Substitutions in a nanobody against ThiS

The target is the bacterial thiamine biosynthesis protein ThiS: MNIKINGDPKEIKDGLTVTELLKIENVEMPDMVSVQLNDEFIDRANFSTTVLKENDKIDFLYFMGGGTFGL

The starting nanobody, numbered sequentially along its chain, is: QVQLVESGGGLVQAGGSLRLSCAASGLDWKKDLAAWFRRAPGKEREFVAAILLAVGDAYYADSVKGRFTISRDHAKNTVSLQMNSLRPEDTAVYYCAALRVTSNILTGAPEGYSYWGQGTRVTVSA

Structure prediction before any mutation:
């Protein structure tokens, strides 16, 4: 099946959950990423039960910056 | 339209706790990121914590991780910061801020935030 991941077309096998997709895409620090499915944020409690569908749009959002370096 | 008003600042001894509150109106709870920043005298604004209002995903500066907890309450239109194990270096004016998420980057840089409160002062005495 075909989906978009961060705007890029990708072919994946049928029946994957958001949890499984995070593994396949080797998302760094998956506990630190936020996910939008079709422009809606997904509660991480639902990652393991949310099944991807044909033409779904998935966005992985990463936190960048913050004052840990004394900038 | 968007209004952010902080409260809960004050004087507290080192090791103590304080809870800040941000009364927030006009935010989009489906798309907005809310955050706390702080500014010590003579210093630049420093990221403290952020929360996605829709789902509660939270992000923390390393200097406060494990001591501070950001939370939100949609029914009360509030964002809160529970500050435990306070240190004198936590002394600052604390600001509530917000942005609309429009990219796959969630930022801790103050320049990315469109809305700001006036701040609440926290003083931690030795």
């Amino acid at each position: 099946m075909n989906i978009k991941i961060n705007g890029d077309p990708k072919e994946i096998k049928d029946g994957l959950t958001v949890t499984e997709l995070l593994k396949i895409e080797n998302v760094e620090m998956p506990d630190m990423v936020s996910v939008q499915l079709n422009d809606e944020f997904i509660d991480r409690a639902n990652f393991s039960t949310t099944v991807l569908k044909e033409n779904d749009k998935i966005d992985f959002l990463y936190f960048m910056g913050g004052g840990t370096f004394g900038l | 339209q968007v209004q952010l008003v902080e409260s809960g600042g004050g004087l507290v001894q080192a090791g103590g706790s304080l809870r800040l509150s941000c009364a927030a109106s006009g935010l989009d709870w489906k798309k907005d990121l809310a955050a706390w920043f702080r500014r010590a005298p003579g210093k630049e604004r420093e990221f403290v914590a952020a929360i996605l209002l829709a789902v509660g995903d939270a992000y923390y500066a390393d200097s406060v991780k494990g001591r501070f907890t950001i939370s939100r309450d949609h029914a009360k239109n509030t964002v809160s910061l529970q500050m435990n194990s306070l240190r004198p270096e936590d002394t600052a004016v604390y600001y509530c801020a917000a942005l609309r998420v429009t990219s796959n980057i969630l930022t801790g840089a103050p320049e990315g935030y469109s809305y700001w409160g006036q701040g609440t002062r926290v003083t931690v005495s030795a």

All structures and binding outcomes here are computed, and none has been measured.

1. Say whether D57L/G108Y raises predicted binding. Prediction: It doesn't; it lowers it sharply. In the starting design, the first parent, D57 in CDR2 hydrogen-bonds to target S34 and forms a salt bridge with target R44, while G108 in CDR3 pairs its backbone with target M64. The mutant cannot be placed reliably on the target. Leucine cannot supply aspartate's polar bonds, but either substitution could be responsible.

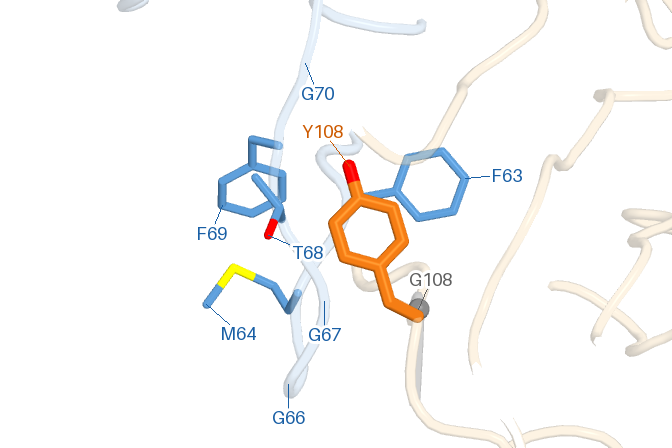
G108Y, with the old residue gray, the new one orange and target residues, including F63, M64 and F69, blue. Each close-up shows one of several predicted models, with close polar atoms joined by dashes; only those that persist from model to model count as bonds in the text.

2. Is the interaction with the target likely to be reinforced by V55H/L106I? Prediction: No, it is likely to be severely undermined. In the parent, V55 in CDR2 rests against target F41 and D43. L106 in CDR3 lies against target L61, Y62 and F63 and makes backbone hydrogen bonds with target Y62 and M64. No convincing complex emerges, perhaps because histidine's polarity or isoleucine's branching near the backbone upsets this fit.

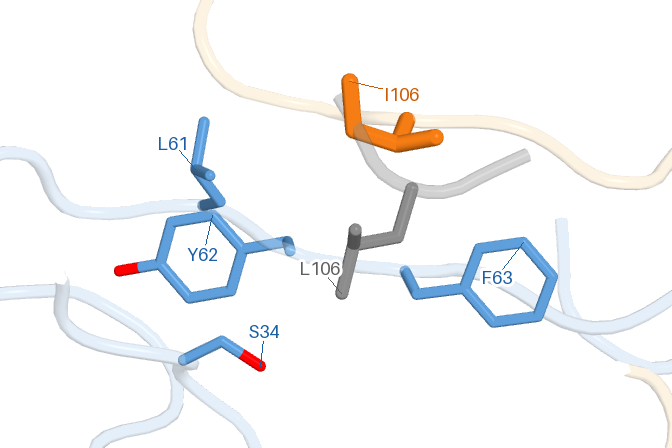
L106I beside target S34, L61, Y62 and F63.

3. Is the L52M mutant predicted to strengthen or weaken binding? Prediction: It is predicted to weaken it. Both side chains at this CDR2 position touch target F41, so the contacts do not explain the difference. Flexible methionine may pay more to settle against the ring.

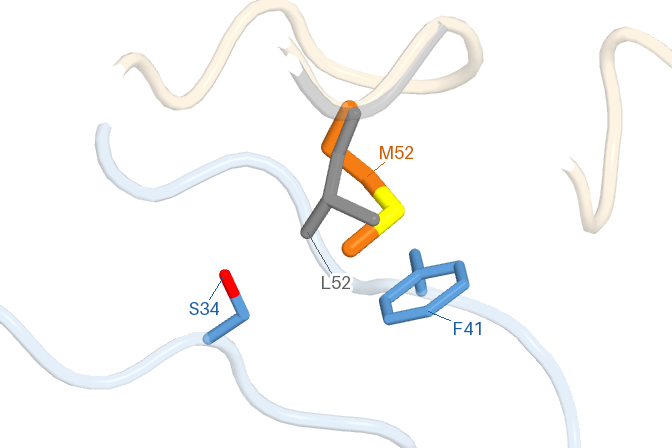
L52M beside target S34 and F41.

4. What consequence does D57A have for binding? Prediction: Modelled binding becomes weaker. Alanine gives up the bonds to target S34 and R44 and finds no lasting contact, and binder N104 loses its backbone hydrogen bond with target Y62. A new salt bridge between binder K30 and target E40 apparently fails to make up for the missing carboxylate.

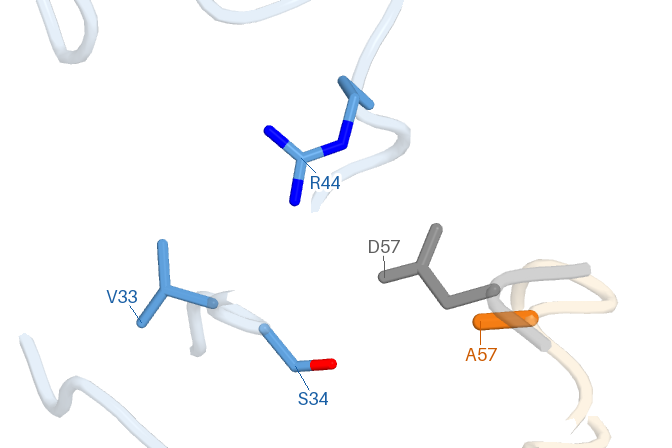
D57A with target V33, S34 and R44.

5. Is G108H expected to increase affinity for the target? Prediction: No; a decrease is expected. Histidine contacts target F63, M64 and G65 and hydrogen-bonds to the M64 backbone, but glycine's backbone-to-backbone bond with that residue is gone. That pairing may be worth more than the added packing.

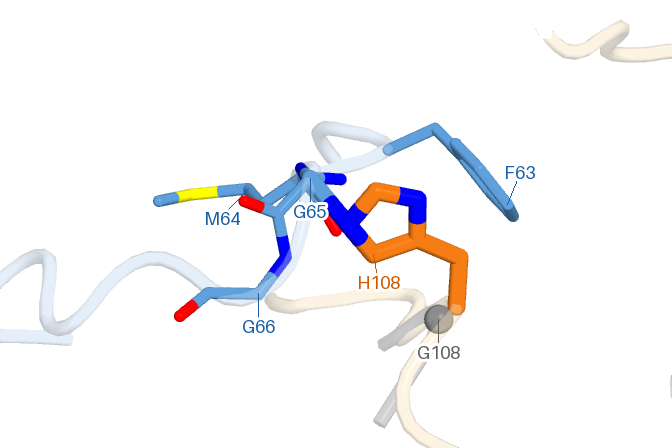
G108H alongside target F63, M64, G65 and G66.

6. Say whether K30Y/V55F raises predicted binding. Prediction: It doesn't; it lowers it greatly. In the parent, K30 in CDR1 only grazes target F41, whereas V55 sits against target F41 and D43. The mutant has no dependable binding geometry. The new rings may crowd this patch, though their effects cannot be separated.

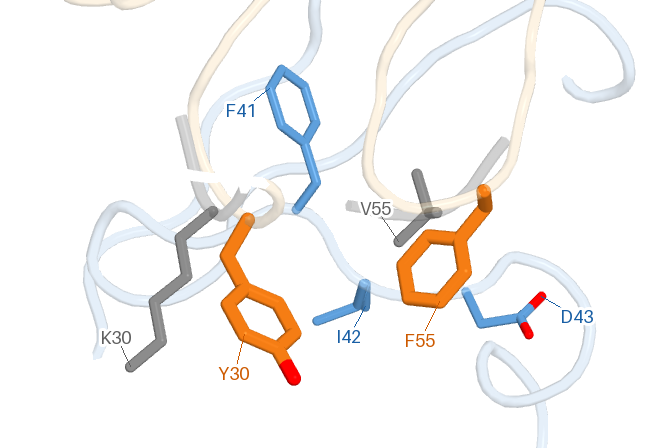
K30Y/V55F near target F41, I42 and D43.

7. Is the interaction likely to be reinforced by K30R/D57L? Prediction: No, it is likely to be badly undermined. Arginine keeps the charge of binder K30, at the fringe of target F41, while leucine removes the group that bonds to target S34 and R44. As in mutant 1, the complex is left uncertain, which casts suspicion on the shared D57L without isolating it.

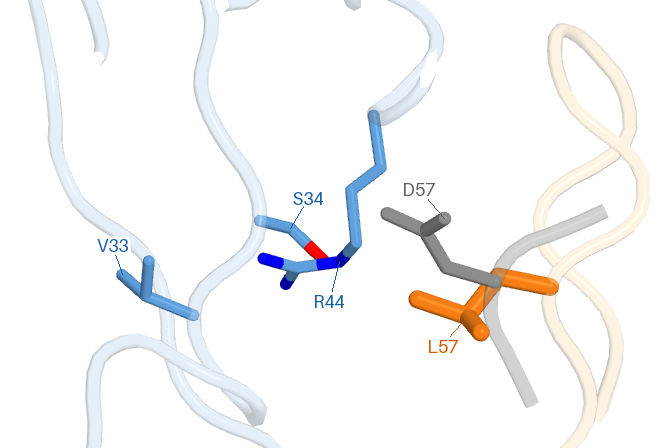
D57L with target V33, S34 and R44.

8. Is the D57W/S103F mutant predicted to strengthen or weaken binding? Prediction: It is predicted to weaken it greatly. Large aromatics replace binder D57, the partner of target S34 and R44, and S103 in CDR3, which just brushes target L61. No reliable arrangement is found. Lost polar bonds and added bulk are both plausible causes.

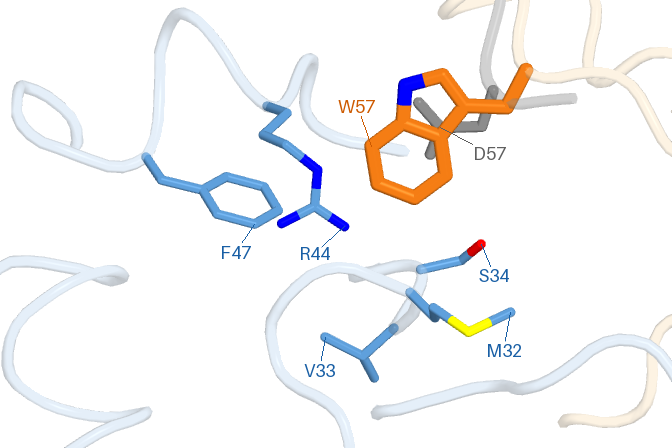
D57W among target M32, V33, S34, R44 and F47.

9. What consequence does N104R have for binding? Prediction: Modelled binding becomes stronger. Asparagine at this CDR3 position offers a backbone hydrogen bond with target Y62. Arginine keeps it, lies against target N6 and L61, and forms a salt bridge with target D59. Its long stem and charged tip seem well matched to a hydrophobic spot beside an acid. The N104R mutant becomes the parent.

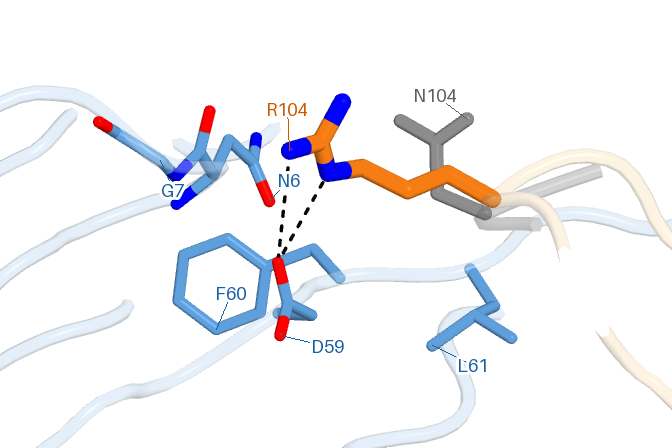
N104R with target N6, D59, F60 and L61.

10. Is L106P expected to increase affinity? Prediction: No; a large decrease is expected. Binder L106 covers target L61, Y62 and F63 and pairs its backbone with target Y62 and M64. Proline has no amide hydrogen to donate and constrains the backbone, which probably explains why no credible complex forms.

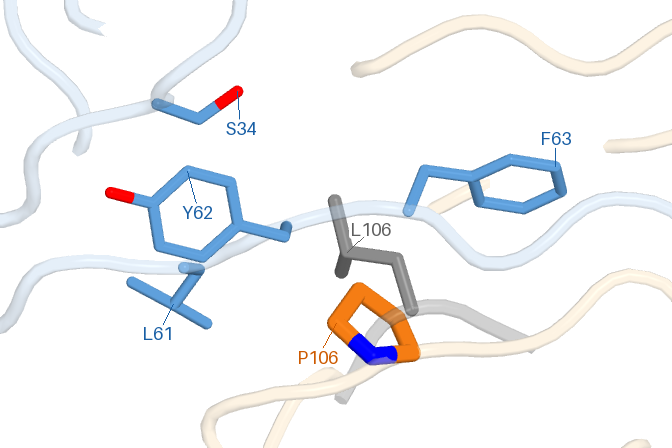
L106P beside target S34, L61, Y62 and F63.

11. Say whether K30A/S103Y raises predicted binding. Prediction: It doesn't; it lowers it steeply. Alanine skims target F41 as lysine does, and tyrosine loses serine's light touch on target L61. Binder R104 and L106 both lose their backbone bonds to target Y62, and binder I105 leaves target M64. The neighbouring tyrosine may distort CDR3, although K30A cannot be excluded.

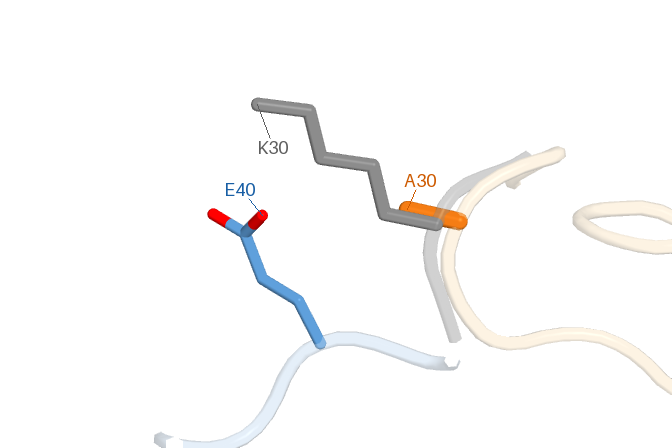
K30A near target E40.

12. Is the interaction likely to be reinforced by L106H/G108M? Prediction: No, it is likely to be heavily undermined. Both parent residues pair with the backbone of target M64, and the mutant has no trustworthy placement. Polar histidine may be a poor replacement for leucine against target L61, Y62 and F63, but methionine could also contribute.

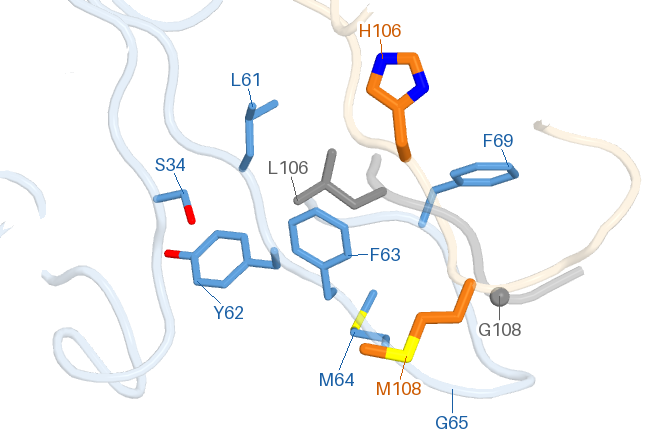
L106H/G108M along target L61, Y62, F63, M64 and G65.

13. Is the V55H mutant predicted to strengthen or weaken binding? Prediction: It is predicted to weaken it substantially. In this parent, V55 nestles against target F41, I42 and D43. Histidine alone is enough to leave the complex ill defined, suggesting that the site prefers a compact, nonpolar side chain. V55H could therefore account for mutant 2, leaving the effect of L106I unknown.

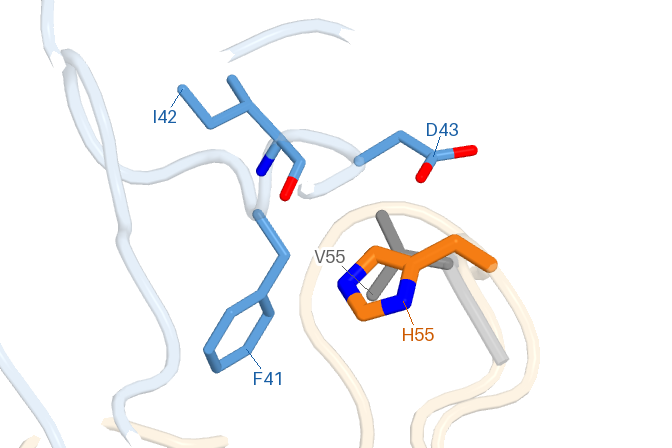
V55H with target F41, I42 and D43.

14. What consequence does A54W/T107V have for binding? Prediction: Modelled binding becomes much weaker. A54 in CDR2 sits against target F41, which tryptophan hardly reaches. T107 in CDR3 only skirts target F63 and M64, whereas valine contacts target F63, G66 and G67 and pairs with the G66 backbone. The nanobody shifts: its K30 and K31 gain contacts around target E40 and F41, while its K31, F47 and V55 let go of target D39, F63 and I42, respectively. Tryptophan's bulk may force the move, but neither substitution is tested alone.

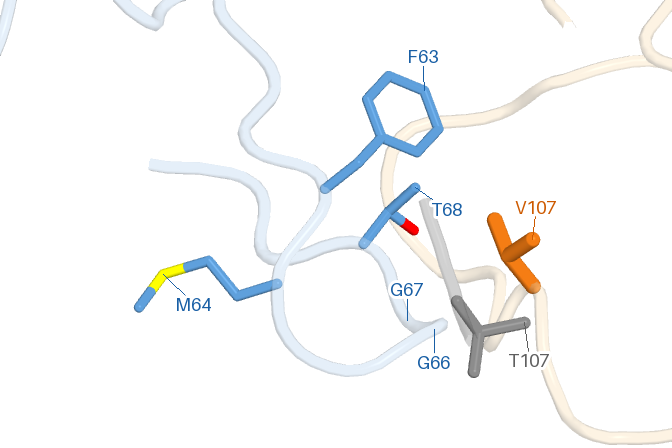
T107V near target F63, M64, G66 and G67.

15. Is L99K/V101I expected to increase affinity? Prediction: No; a decrease is expected. In CDR3, position 99 has no stable target contact before or after, and isoleucine meets target F41 as valine does. Binder K31 loses a hydrogen bond to the backbone of target D39, but the contacts offer no clear explanation.

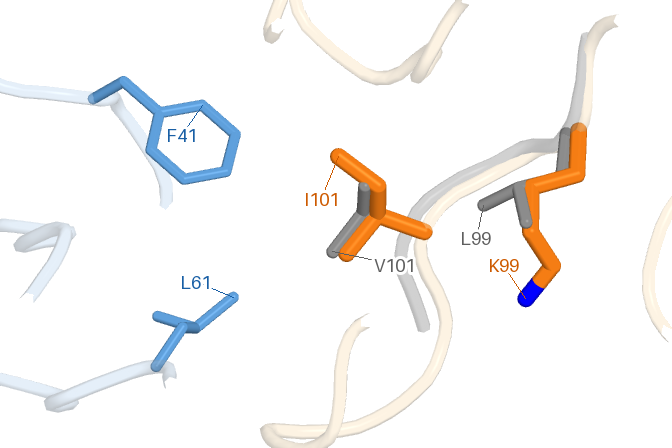
L99K/V101I with target F41 and L61.

16. Say whether Y59N/G108T raises predicted binding. Prediction: It does. At binder position 59 in CDR2, asparagine loses tyrosine's hydrogen bond to target S34 but stays against target F63. Threonine preserves the backbone pairing with target M64, unlike histidine in mutant 5, and adds packing on M64 and hydrogen bonds to the backbone of target M64 and G65. Binder L33 takes over from framework F47 against target F63, and binder K31 loses its bond to target D39. A small hydroxyl side chain plausibly suits this exposed backbone, though the gain belongs to the pair. Both substitutions join N104R in the parent.

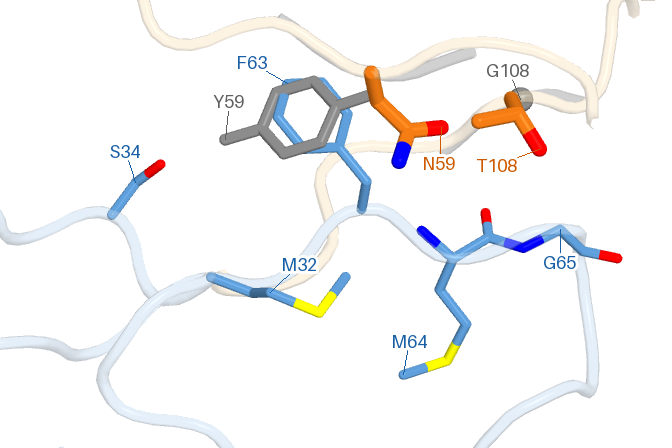
Y59N/G108T with target S34, F63, M64 and G65.

17. Is the interaction likely to be reinforced by R104G? Prediction: No, it is likely to be seriously undermined. Glycine forfeits the salt bridge to target D59, the packing around target N6 and L61, and the backbone bond with target Y62, leaving faint contact with target F60 and L61. Binder A54 also leaves target F41. Beyond removing a useful side chain, glycine may loosen the loop.

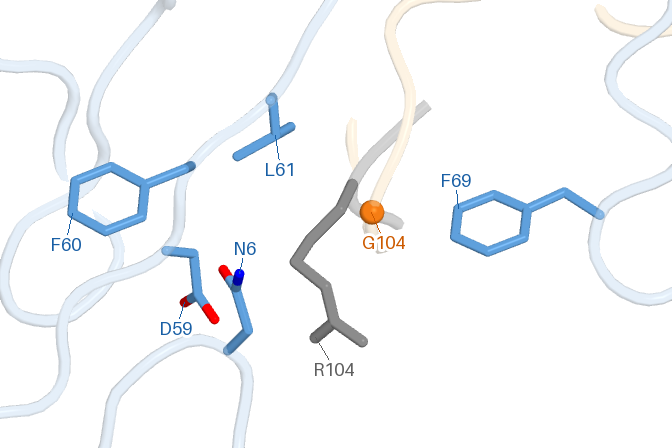
R104G with target N6, D59, F60 and L61.

18. Is the K30W/L106Y mutant predicted to strengthen or weaken binding? Prediction: It is predicted to weaken it drastically. Binder K30 scarcely meets target F41, while binder L106 is closely engaged with target L61 through M64. The mutant finds no dependable fit. Tyrosine may be too large for leucine's place, but tryptophan's share is unknown.

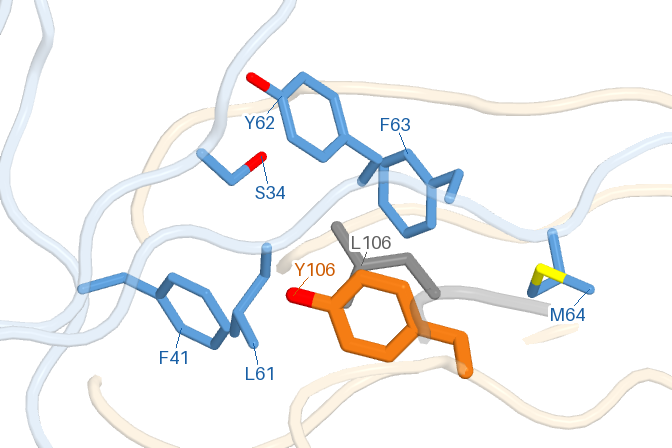
L106Y among target F41, L61, Y62, F63 and M64.

19. What consequence does L52M/I105Q have for binding? Prediction: Modelled binding becomes far weaker. In the parent, L52 touches target F41 and I105 in CDR3 touches target M64; the mutant cannot be positioned with confidence. L52M alone costs less in mutant 3, so polar glutamine may add harm by weakening a hydrophobic contact, although the parents differ.

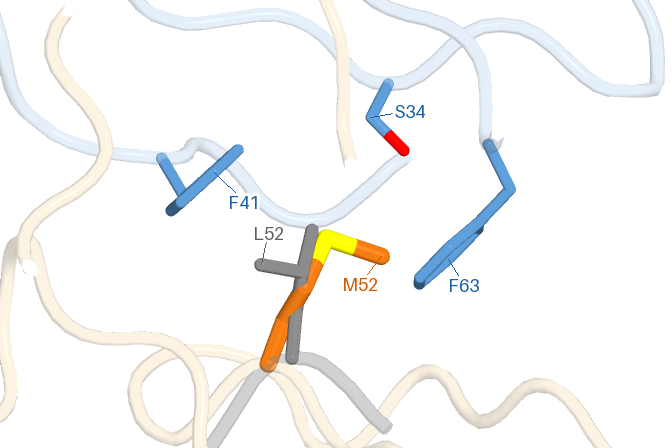
L52M beside target S34, F41 and F63.

The best design is mutant 16, which carries Y59N/N104R/G108T, has a confidently modelled interface and is predicted to bind far better than the start: QVQLVESGGGLVQAGGSLRLSCAASGLDWKKDLAAWFRRAPGKEREFVAAILLAVGDANYADSVKGRFTISRDHAKNTVSLQMNSLRPEDTAVYYCAALRVTSRILTTAPEGYSYWGQGTRVTVSA

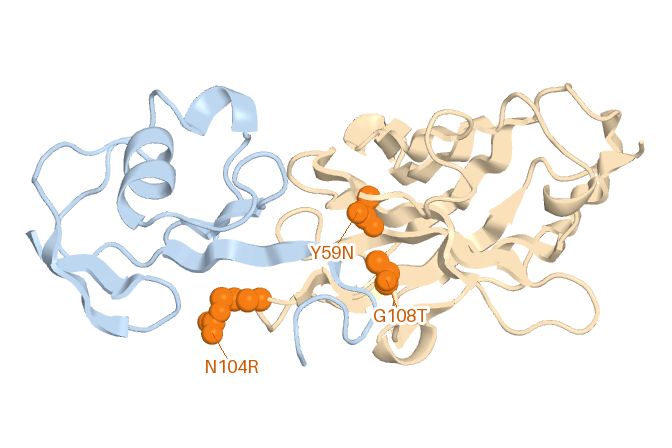
The final complex, with the target pale blue, the binder pale orange and the Y59N/N104R/G108T side chains as orange spheres.

The predictions favor a binder whose CDR3 pairs with the target strand at Y62 and M64 through the backbone of binder positions 104, 106 and 108. Along that stretch they favor arginine at 104 to reach target D59, with hydrophobic I105 and L106 retained. Threonine at 108 bonds to the target backbone and is favored together with asparagine at binder position 59. Compact nonpolar side chains at binder L52, A54, V55 and V101 surround target F41, binder L33, A50 and N59 meet target F63, and binder D57 supplies a carboxylate for target S34.

In the binder, the predictions argue against methionine at 52, histidine at 55 or 108, alanine at 57, glycine at 104 and proline at 106. Every mutant that introduces phenylalanine, tyrosine or tryptophan also fares much worse, though each carries two substitutions. Added contacts appear to help when they leave the backbone pairing and the nanobody's placement intact.